# Mutating a minibinder against a CLASP N-terminal domain-containing protein

The target is a CLASP N-terminal domain-containing protein from malvids, possibly just one domain of it.

Target sequence: MTCSDIFNAYGEKLLEEPYLEAVDDLLLQLLVEASPQDKKFVCEEADKALNTMVNSVARLPLLRKLQTYVCQRNPCVRAKAAVFTSNCVSKMELSEIEEFGMVLIVQMAADLLSDKMPEAREAARSMVNSVYNKFTCNGEEKEEQGNRKEAWQKFCEKNVTGPNAQAMVKIVSSP

Starting binder sequence: LRSAADEWYEQLLRNLEREFRYRRGGDDDDDDDIEDELRKAKKRIRRLADPLSNLVEALEENQ

Predicted structure:
Amino acid sequence: MTCSDIFNAYGEKLLEEPYLEAVDDLLLQLLVEASPQDKKFVCEEADKALNTMVNSVARLPLLRKLQTYVCQRNPCVRAKAAVFTSNCVSKMELSEIEEFGMVLIVQMAADLLSDKMPEAREAARSMVNSVYNKFTCNGEEKEEQGNRKEAWQKFCEKNVTGPNAQAMVKIVSSP
Amino acid sequence: LRSAADEWYEQLLRNLEREFRYRRGGDDDDDDDIEDELRKAKKRIRRLADPLSNLVEALEENQ
Repeated sequence: MTCSDIFNAYGEKLLEEPYLEAVDDLLLQLLVEASPQDKKFVCEEADKALNTMVNSVARLPLLRKLQTYVCQRNPCVRAKAAVFTSNCVSKMELSEIEEFGMVLIVQMAADLLSDKMPEAREAARSMVNSVYNKFTCNGEEKEEQGNRKEAWQKFCEKNVTGPNAQAMVKIVSSP
Repeated sequence: LRSAADEWYEQLLRNLEREFRYRRGGDDDDDDDIEDELRKAKKRIRRLADPLSNLVEALEENQ
């Protein structure tokens, strides 16, 4: 894959000037063409390139760009953006999550929980679990696992709507 | 570097032409539908390849 070869070779630099405009255009077209259609090899090649991008490009700037596409009116582009946002979050360390903004990730997931697209709703659930796995995992002992869920509930209630907070507590309490 | 962008475009185009080669042996009514589908697929391939070419150009200018 030649697009993937570029991502693997130059990933560290691609989300900086002077490459930003070209990368923005490429990301949009990959999200559009990765959307399910009557095909096939084009959709699969776009999806493959997006997977390579997530694994090779600077994660925090990429997540900031994906955040703008998660709000897109086009449901297929939004769903794909949500999937690759979830992939990014799942690979982030706690320090990266905190640098981006844990509240922002949780609010983004909350908006996607009621998305029309099943793929977007699944991505939102995955994002919630990824954030929870890093939530207070540093130095916490087993007796604080109950306290972690209580802290999670308070965190969610503070930052998202009541129904979404209840959903996020339910997600991390069951499979 | 330039070769990476050209290679991807040509690979996608070759795969597209291989996929549609078999269909062109059908009857005439299918040919119109097939040609329209082919045209749409080429447009999608160009929409992917053109941004990559622009990125490669920027990379070459800033080495």

All structures and outcomes here are computed rather than measured, so real binding may differ.

## Round 1: Ala4Phe and Glu19Asp

Would you expect Ala4Phe and Glu19Asp, in the binder's first helix, to destabilise the complex?

No, predicted stability stays about the same. Phe4 keeps alanine's contact with target Ile6 and also reaches target Asp5. Glu19 only grazes target Lys39 and Phe41, and the shorter aspartate makes no lasting contact. Binder Arg44 gains a salt bridge to target Asp38, without net benefit. The parent, meaning the best design so far, remains the starting sequence.

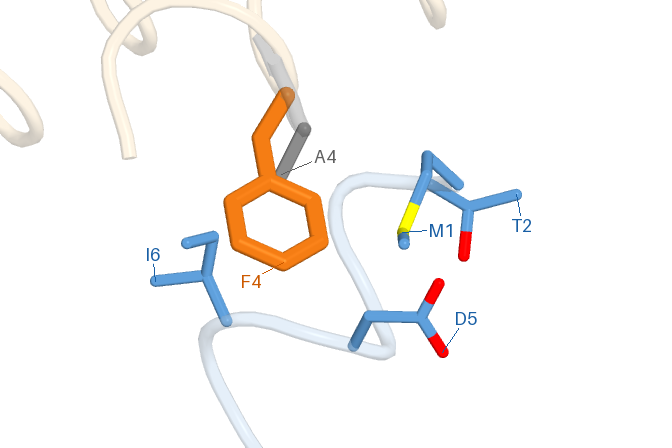
Ala4Phe is shown near target Met1, Thr2, Asp5 and Ile6, with the old side chain gray, the new one orange and target residues blue. Here and below, any dashes link polar atoms that lie close in one sampled model; a bond that most other predictions lack is treated as absent in the text.

## Round 2: Leu55Ile

How should Leu55Ile, in the second helix, affect binding relative to the parent?

Predicted binding is comparable. Leu55 rests against target Leu14, Tyr19, Ala22 and Val23. Isoleucine keeps Ala22 and Val23 but trades the others for Leu26, while binder Asn62 loses target Tyr19. This hydrophobic patch seems to accept either shape. Leu55 stays.

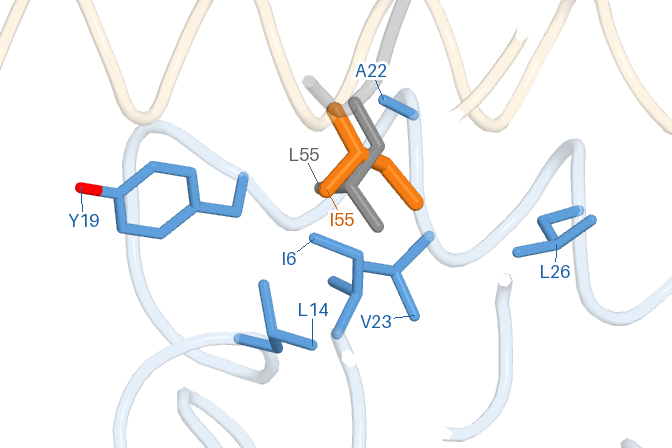
Leu55Ile is shown among target Leu14, Tyr19, Ala22, Val23 and Leu26.

## Round 3: Pro51Lys

True or false: relative to the parent, Pro51Lys would favor binding.

True, and the predicted gain is large. Lysine lies against the same target residues as proline: Asp25, Leu26 and Gln29. Proline lacks the backbone hydrogen needed for regular helical bonding, so replacing it may steady the second helix, and a positive charge may also suit the nearby Asp25. Elsewhere, binder Glu37 no longer sits close to the like-charged target Asp38, and binder Leu55 loses target Tyr19. Lys51 is carried forward.

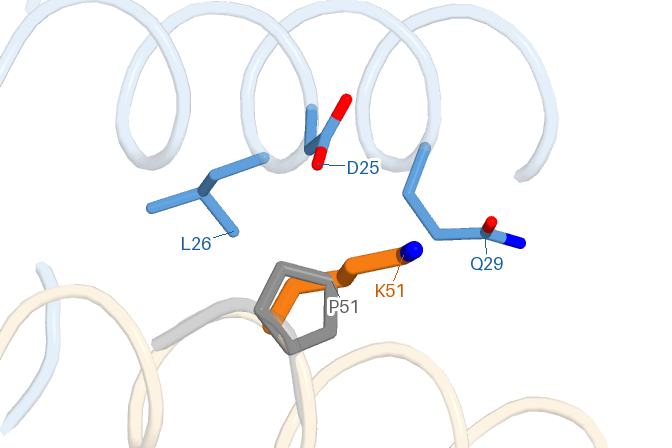
Pro51Lys is shown beside target Asp25, Leu26 and Gln29.

## Round 4: Ala58Ser and Leu59Tyr

If a variant with Ala58Ser and Leu59Tyr were built, would it beat the parent at binding?

Probably not; it is predicted to fall far short. Late in the parent's second helix, Ala58 touches target Tyr19, and Leu59 meets target Tyr10 and Tyr19. The variant cannot be placed reliably on the target, so its contacts are unknown. Added polarity or bulk may fit poorly against these rings, but neither mutation can be blamed alone. Both are dropped.

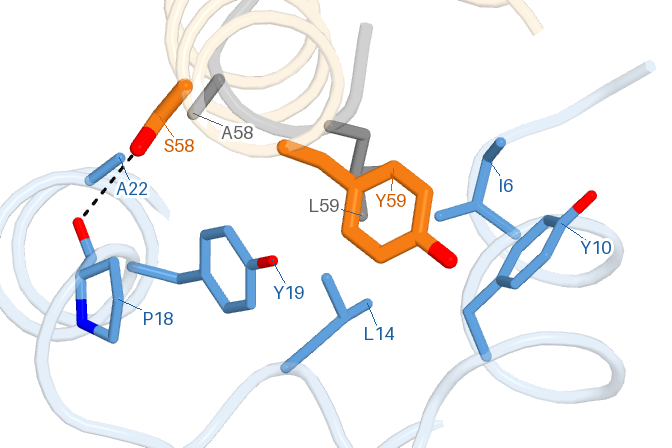
Ala58Ser and Leu59Tyr are shown near target Tyr10, Leu14, Pro18 and Tyr19.

## Round 5: Glu7Trp and Arg23Trp

Would you expect Glu7Trp and Arg23Trp, both in the first helix, to destabilise the complex?

No, its computed stability is about level. Glu7 hydrogen-bonds to the backbone of target Met1, which Trp7 merely brushes. Trp23 leans on target Lys39, whereas Arg23 has no consistent partner in this parent. Binder Arg44 and Ile45 pick up target Gln37 and Phe41 respectively, but binder Glu37 again approaches target Asp38. Gains and losses may cancel, and the parent stands.

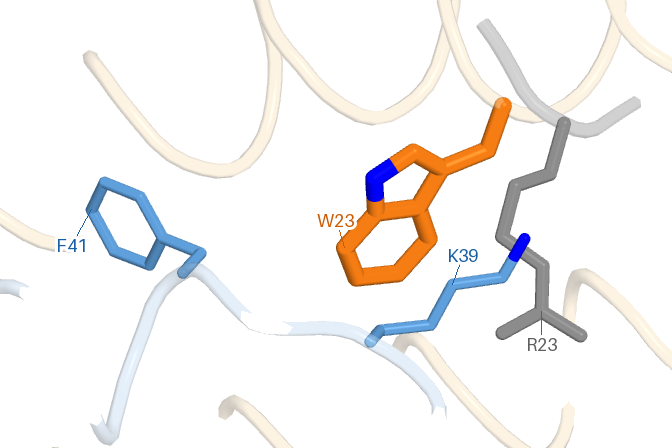
Arg23Trp is shown beside target Lys39 and Phe41.

## Round 6: Leu12Glu and Lys51Arg

What binding outcome would you expect from Leu12Glu with Lys51Arg?

Predicted binding is severely impaired, and no dependable bound arrangement emerges. In the parent, Leu12 on the first helix lies against target Glu45, and Lys51 against target Asp25, Leu26 and Gln29. Arginine preserves the charge at 51, whereas Glu12 would put one acid beside another. Repulsion is plausible, though the pair does not isolate it. Neither mutation is kept.

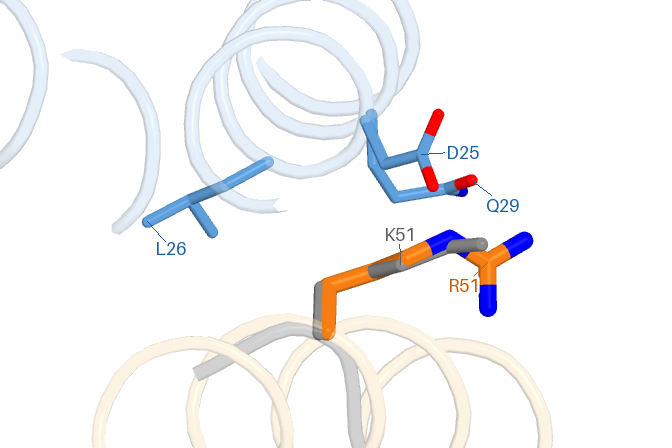
Lys51Arg is shown with target Asp25, Leu26 and Gln29.

## Round 7: Arg44His and Arg47Ile

True or false: Arg44His with Arg47Ile, in the second helix, would favor binding over the parent.

True, according to the prediction. Both arginines form salt bridges with target Glu33. His44 instead hydrogen-bonds to Glu33 and nestles against it and target Lys39 and Val42, while Ile47 contacts target Gln29. A compact fit may be worth more here than salt bridges from long, flexible side chains. Both mutations enter the parent, with their separate contributions unresolved.

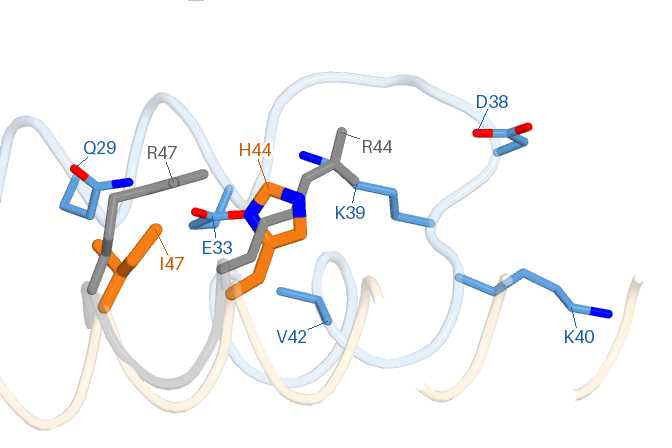
Arg44His and Arg47Ile are shown near target Gln29, Glu33, Lys39 and Val42.

## Round 8: Trp8Tyr

Assuming the Trp8Tyr variant were built, would it bind better than the parent?

Probably not; it is computed to fall short. Either ring, projecting from the first helix, touches target Thr2 and Cys3, but the surroundings shift. Binder Leu1 loses target Ile6 and Tyr10, and binder Ala4 loses target Met1. New contacts from binder Leu52 to target Thr2, and from binder Leu55 and Val56 to target Ile6, apparently do not compensate. The larger tryptophan may help seat the binder's N-terminus, and it stays.

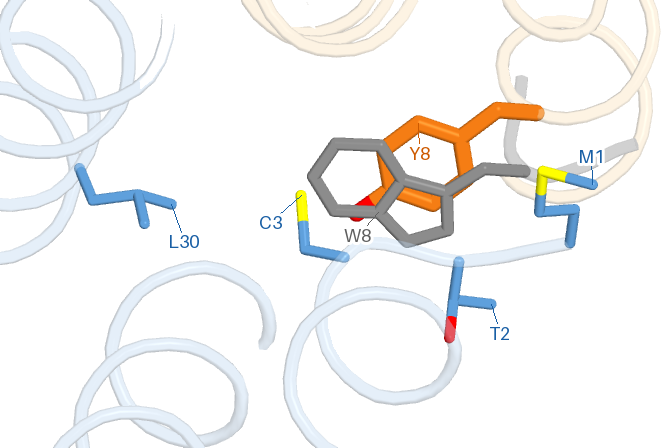
Trp8Tyr is shown among target Met1, Thr2, Cys3 and Leu30.

## Round 9: Glu7Asn and Leu12Lys

Would you expect Glu7Asn and Leu12Lys to destabilise the complex?

Yes, the predicted destabilisation is large. Lys12 keeps leucine's contact with target Glu45 and even adds a salt bridge to it. However, Asn7 loses glutamate's hydrogen bond to the target Met1 backbone, and binder Leu1 leaves target Ile6. An ion pair may be a poor substitute for leucine's nonpolar surface, or the change at 7 may be costly. The parent is retained.

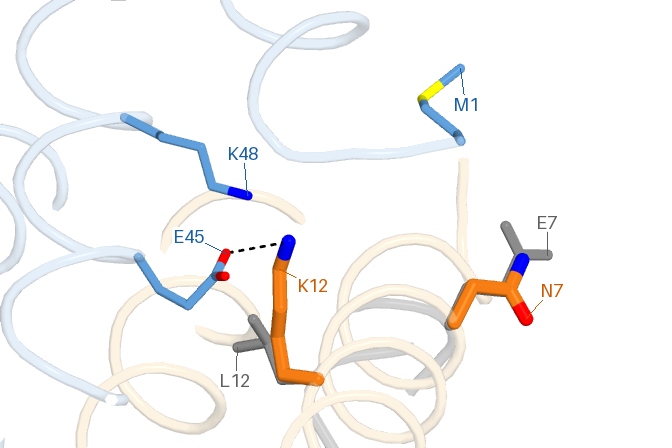
Glu7Asn and Leu12Lys are shown with target Met1, Glu45 and Lys48.

## Round 10: Asn54Trp and Ala58Gln

How should a binder with Asn54Trp and Ala58Gln in its second helix compare with the parent?

Its expected binding is comparable. Asn54 hardly reaches target Ala22, whereas tryptophan spreads over target Glu21, Ala22 and Asp25. Gln58 keeps alanine's contact with target Tyr19, and binder Lys51 gains a salt bridge to target Asp25. The contacts do not explain why these additions bring no advantage. Neither mutation is adopted.

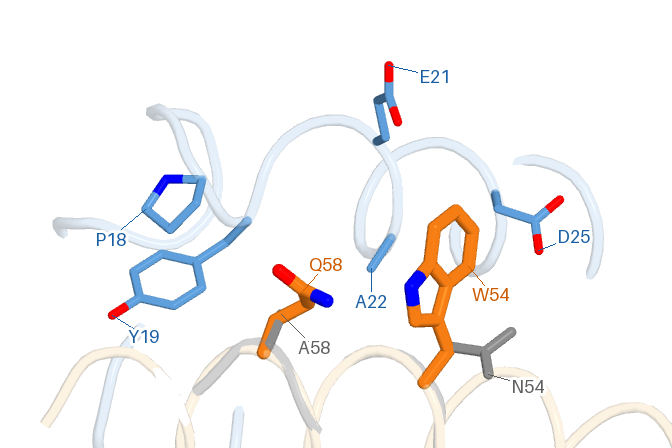
Asn54Trp and Ala58Gln are shown near target Tyr19, Glu21, Ala22 and Asp25.

## Round 11: Asn15Gly and Leu16Gln

True or false: relative to the parent, Asn15Gly and Leu16Gln in the first helix would favor binding.

True; modelled binding improves. Asn15 and Leu16 both rest on target Phe41. Gly15 nearly gives up that contact, but Gln16 lies along target Lys39, Phe41 and Val42 and hydrogen-bonds to the backbone of Phe41 and Val42, which a leucine side chain cannot do.

Binder Glu19 also settles against target Lys40 and Phe41, and binder Arg23 bonds to the target Asp38 backbone, although binder Ala4 and His44 lose target Ile6 and Val42 respectively. The new hydrogen bonds plausibly help, with glycine perhaps making room. Both mutations are carried forward.

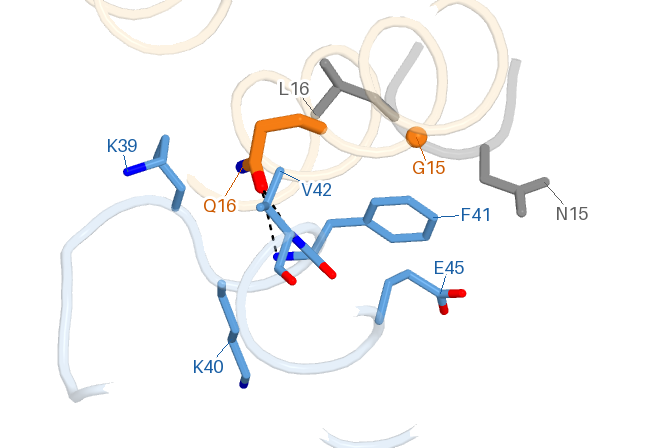
Asn15Gly and Leu16Gln are shown beside target Lys39, Lys40, Phe41 and Val42.

## Round 12: Asn62His

If the Asn62His variant were made, would it outdo the parent at binding?

Probably not; they are predicted to be even. At the end of the second helix, histidine touches target Pro18 and Tyr19 just as asparagine does, while binder Leu55 loses target Tyr19. The ring finds no new partner, and Asn62 stays.

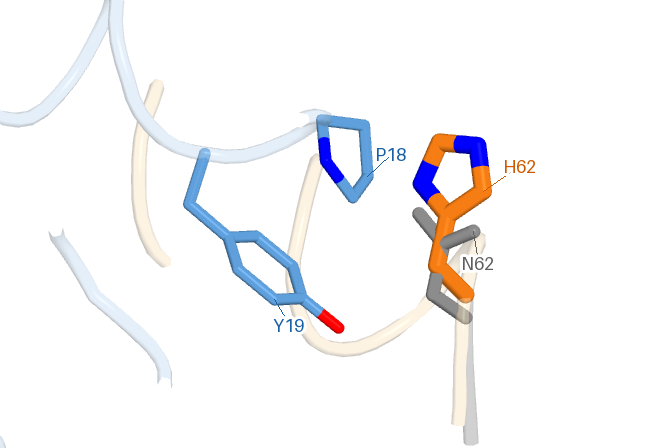
Asn62His is shown against target Pro18 and Tyr19.

## Round 13: Trp8Phe

Would you expect Trp8Phe to destabilise the complex?

Yes, the complex is predicted to be less stable. Phenylalanine keeps tryptophan's contacts with target Thr2 and Cys3, but binder Leu1 again loses target Ile6 and Tyr10. Binder Leu48 also loses target Glu33, while binder Leu55 and Leu59 gain target Ile6. Since tyrosine and phenylalanine both fall short, losing the broad indole ring is a likelier cause than tyrosine's hydroxyl. Trp8 is retained.

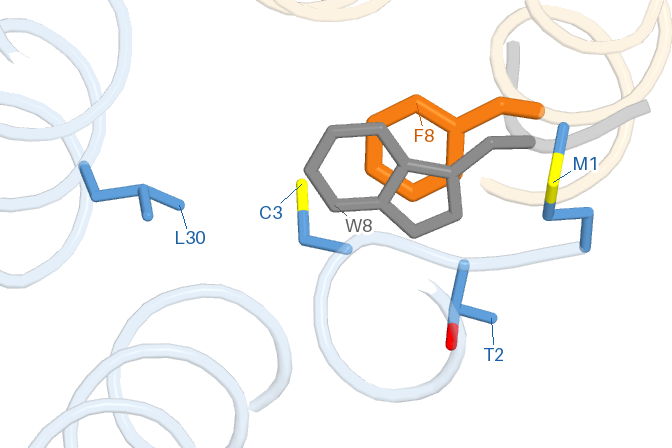
Trp8Phe is shown among target Met1, Thr2, Cys3 and Leu30.

## Round 14: Gln16Leu and His44Arg

What should happen to binding when Gln16Leu and His44Arg restore two starting residues?

Predicted binding is impaired. Leu16 only skims target Phe41 and Val42, losing glutamine's bonds to their backbone. Arg44 replaces histidine's hydrogen bond to target Glu33 with a salt bridge, and touches target Val42 instead of Lys39.

Among other shifts, binder Arg23 loses its bond to the target Asp38 backbone, while binder Glu19 bonds to the target Phe41 backbone and binder Glu37 pairs with target Lys40. The result supports Gln16 and His44 jointly without separating them, and both remain.

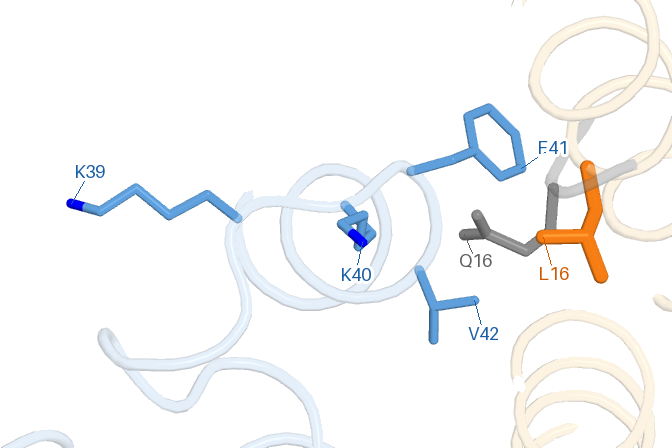
Gln16Leu is shown with target Lys39, Lys40, Phe41 and Val42.

## Round 15: Trp8Tyr and Leu52Phe

True or false: Trp8Tyr combined with Leu52Phe would favor binding over the parent.

False; predicted binding is essentially unaffected. Tyr8 still meets target Thr2 and Cys3, while binder Leu1 and Ala4 lose the same contacts as in round 8. On the second helix, Leu52 touches target Cys3 and Ile6, and Phe52 extends this to Met1 and Thr2. Binder Lys51 also gains a salt bridge to target Asp25. Because Trp8Tyr alone hurts an earlier parent, the larger residue at 52 may be compensating for the smaller ring at 8. The parent is unchanged.

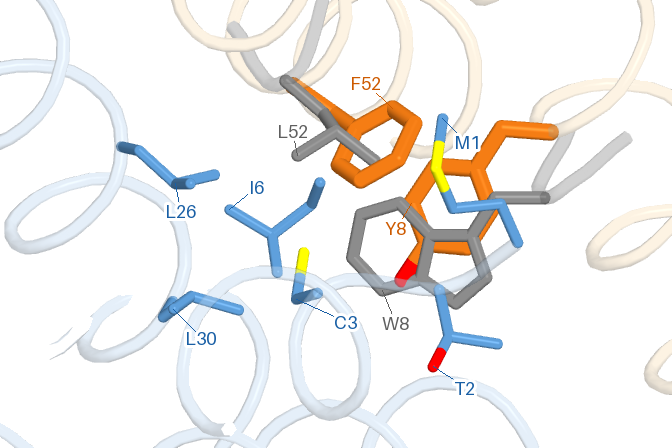
Trp8Tyr and Leu52Phe are shown around target Met1, Thr2, Cys3 and Ile6.

## Round 16: Leu12Lys and Arg23Leu

Would a binder built with Leu12Lys and Arg23Leu beat the parent?

Probably not; its predicted binding is far worse, with no trustworthy placement on the target. In the parent, Leu12 contacts target Glu45, and Arg23 holds target Asp38 through a salt bridge and a backbone hydrogen bond. A leucine side chain can supply neither. Every variant replacing Leu12 fares badly, which suggests that it matters, though each carries a second mutation. Both changes are discarded.

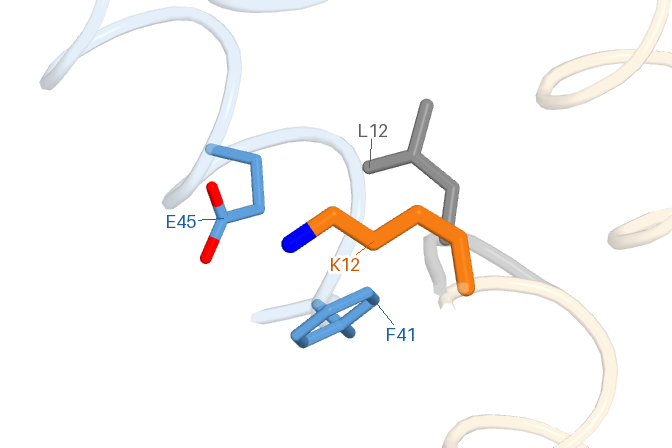
Leu12Lys is shown beside target Phe41 and Glu45.

## Round 17: Glu37Lys and Asn62His

Would you expect Glu37Lys and Asn62His, both in the second helix, to destabilise the complex?

No, modelled stability is much the same. Lys37 turns a like-charge encounter with target Asp38 into a salt bridge, and His62 keeps asparagine's contacts with target Pro18 and Tyr19. Binder His44, however, loses its packing against target Glu33. That may offset the better charge pairing, or the salt bridge may be worth little. Neither mutation is kept.

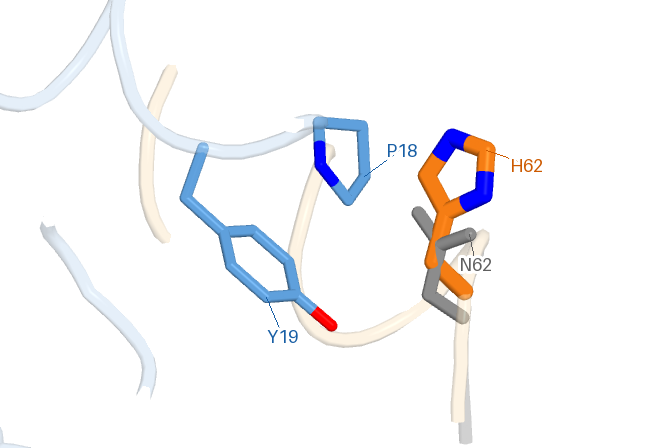
Asn62His is shown next to target Pro18 and Tyr19.

## What this target wants from a binder

The best design comes from round 11. It carries Asn15Gly, Leu16Gln, Arg44His, Arg47Ile and Pro51Lys, has a confidently modelled interface, and is predicted to bind far better than the start.

Final binder sequence: LRSAADEWYEQLLRGQEREFRYRRGGDDDDDDDIEDELRKAKKHIRILADKLSNLVEALEENQ

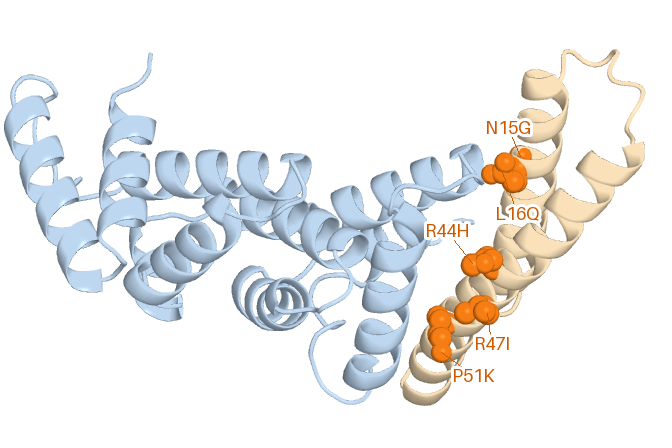
The final complex is shown with the target pale blue, the binder pale orange and the side chains that differ from the start as orange spheres.

On the binder's second helix, the predictions favor a nonpolar face of Leu48, Leu52, Leu55, Ala58 and Leu59, covering target residues that include Ile6, Tyr10, Tyr19, Val23 and Leu30. They strongly prefer lysine to proline at 51, beside target Asp25. Near target Gln29 and Glu33, they favor His44 with Ile47 over a pair of arginines.

On the first helix, they favor tryptophan at 8 against target Thr2 and Cys3, and probably leucine at 12 against target Glu45. They also favor Gln16, accompanied by Gly15, offering its amide to the backbone of target Phe41 and Val42, with binder Arg23 reaching target Asp38.

The predictions argue against shrinking the ring at 8 on its own, against combining Ser58 with Tyr59, and, less certainly, against either charge at 12. Variants with added aromatic bulk at 4 or 54, or a new salt bridge at 37, bring no expected gain, so extra contact alone is a poor guide to a better design.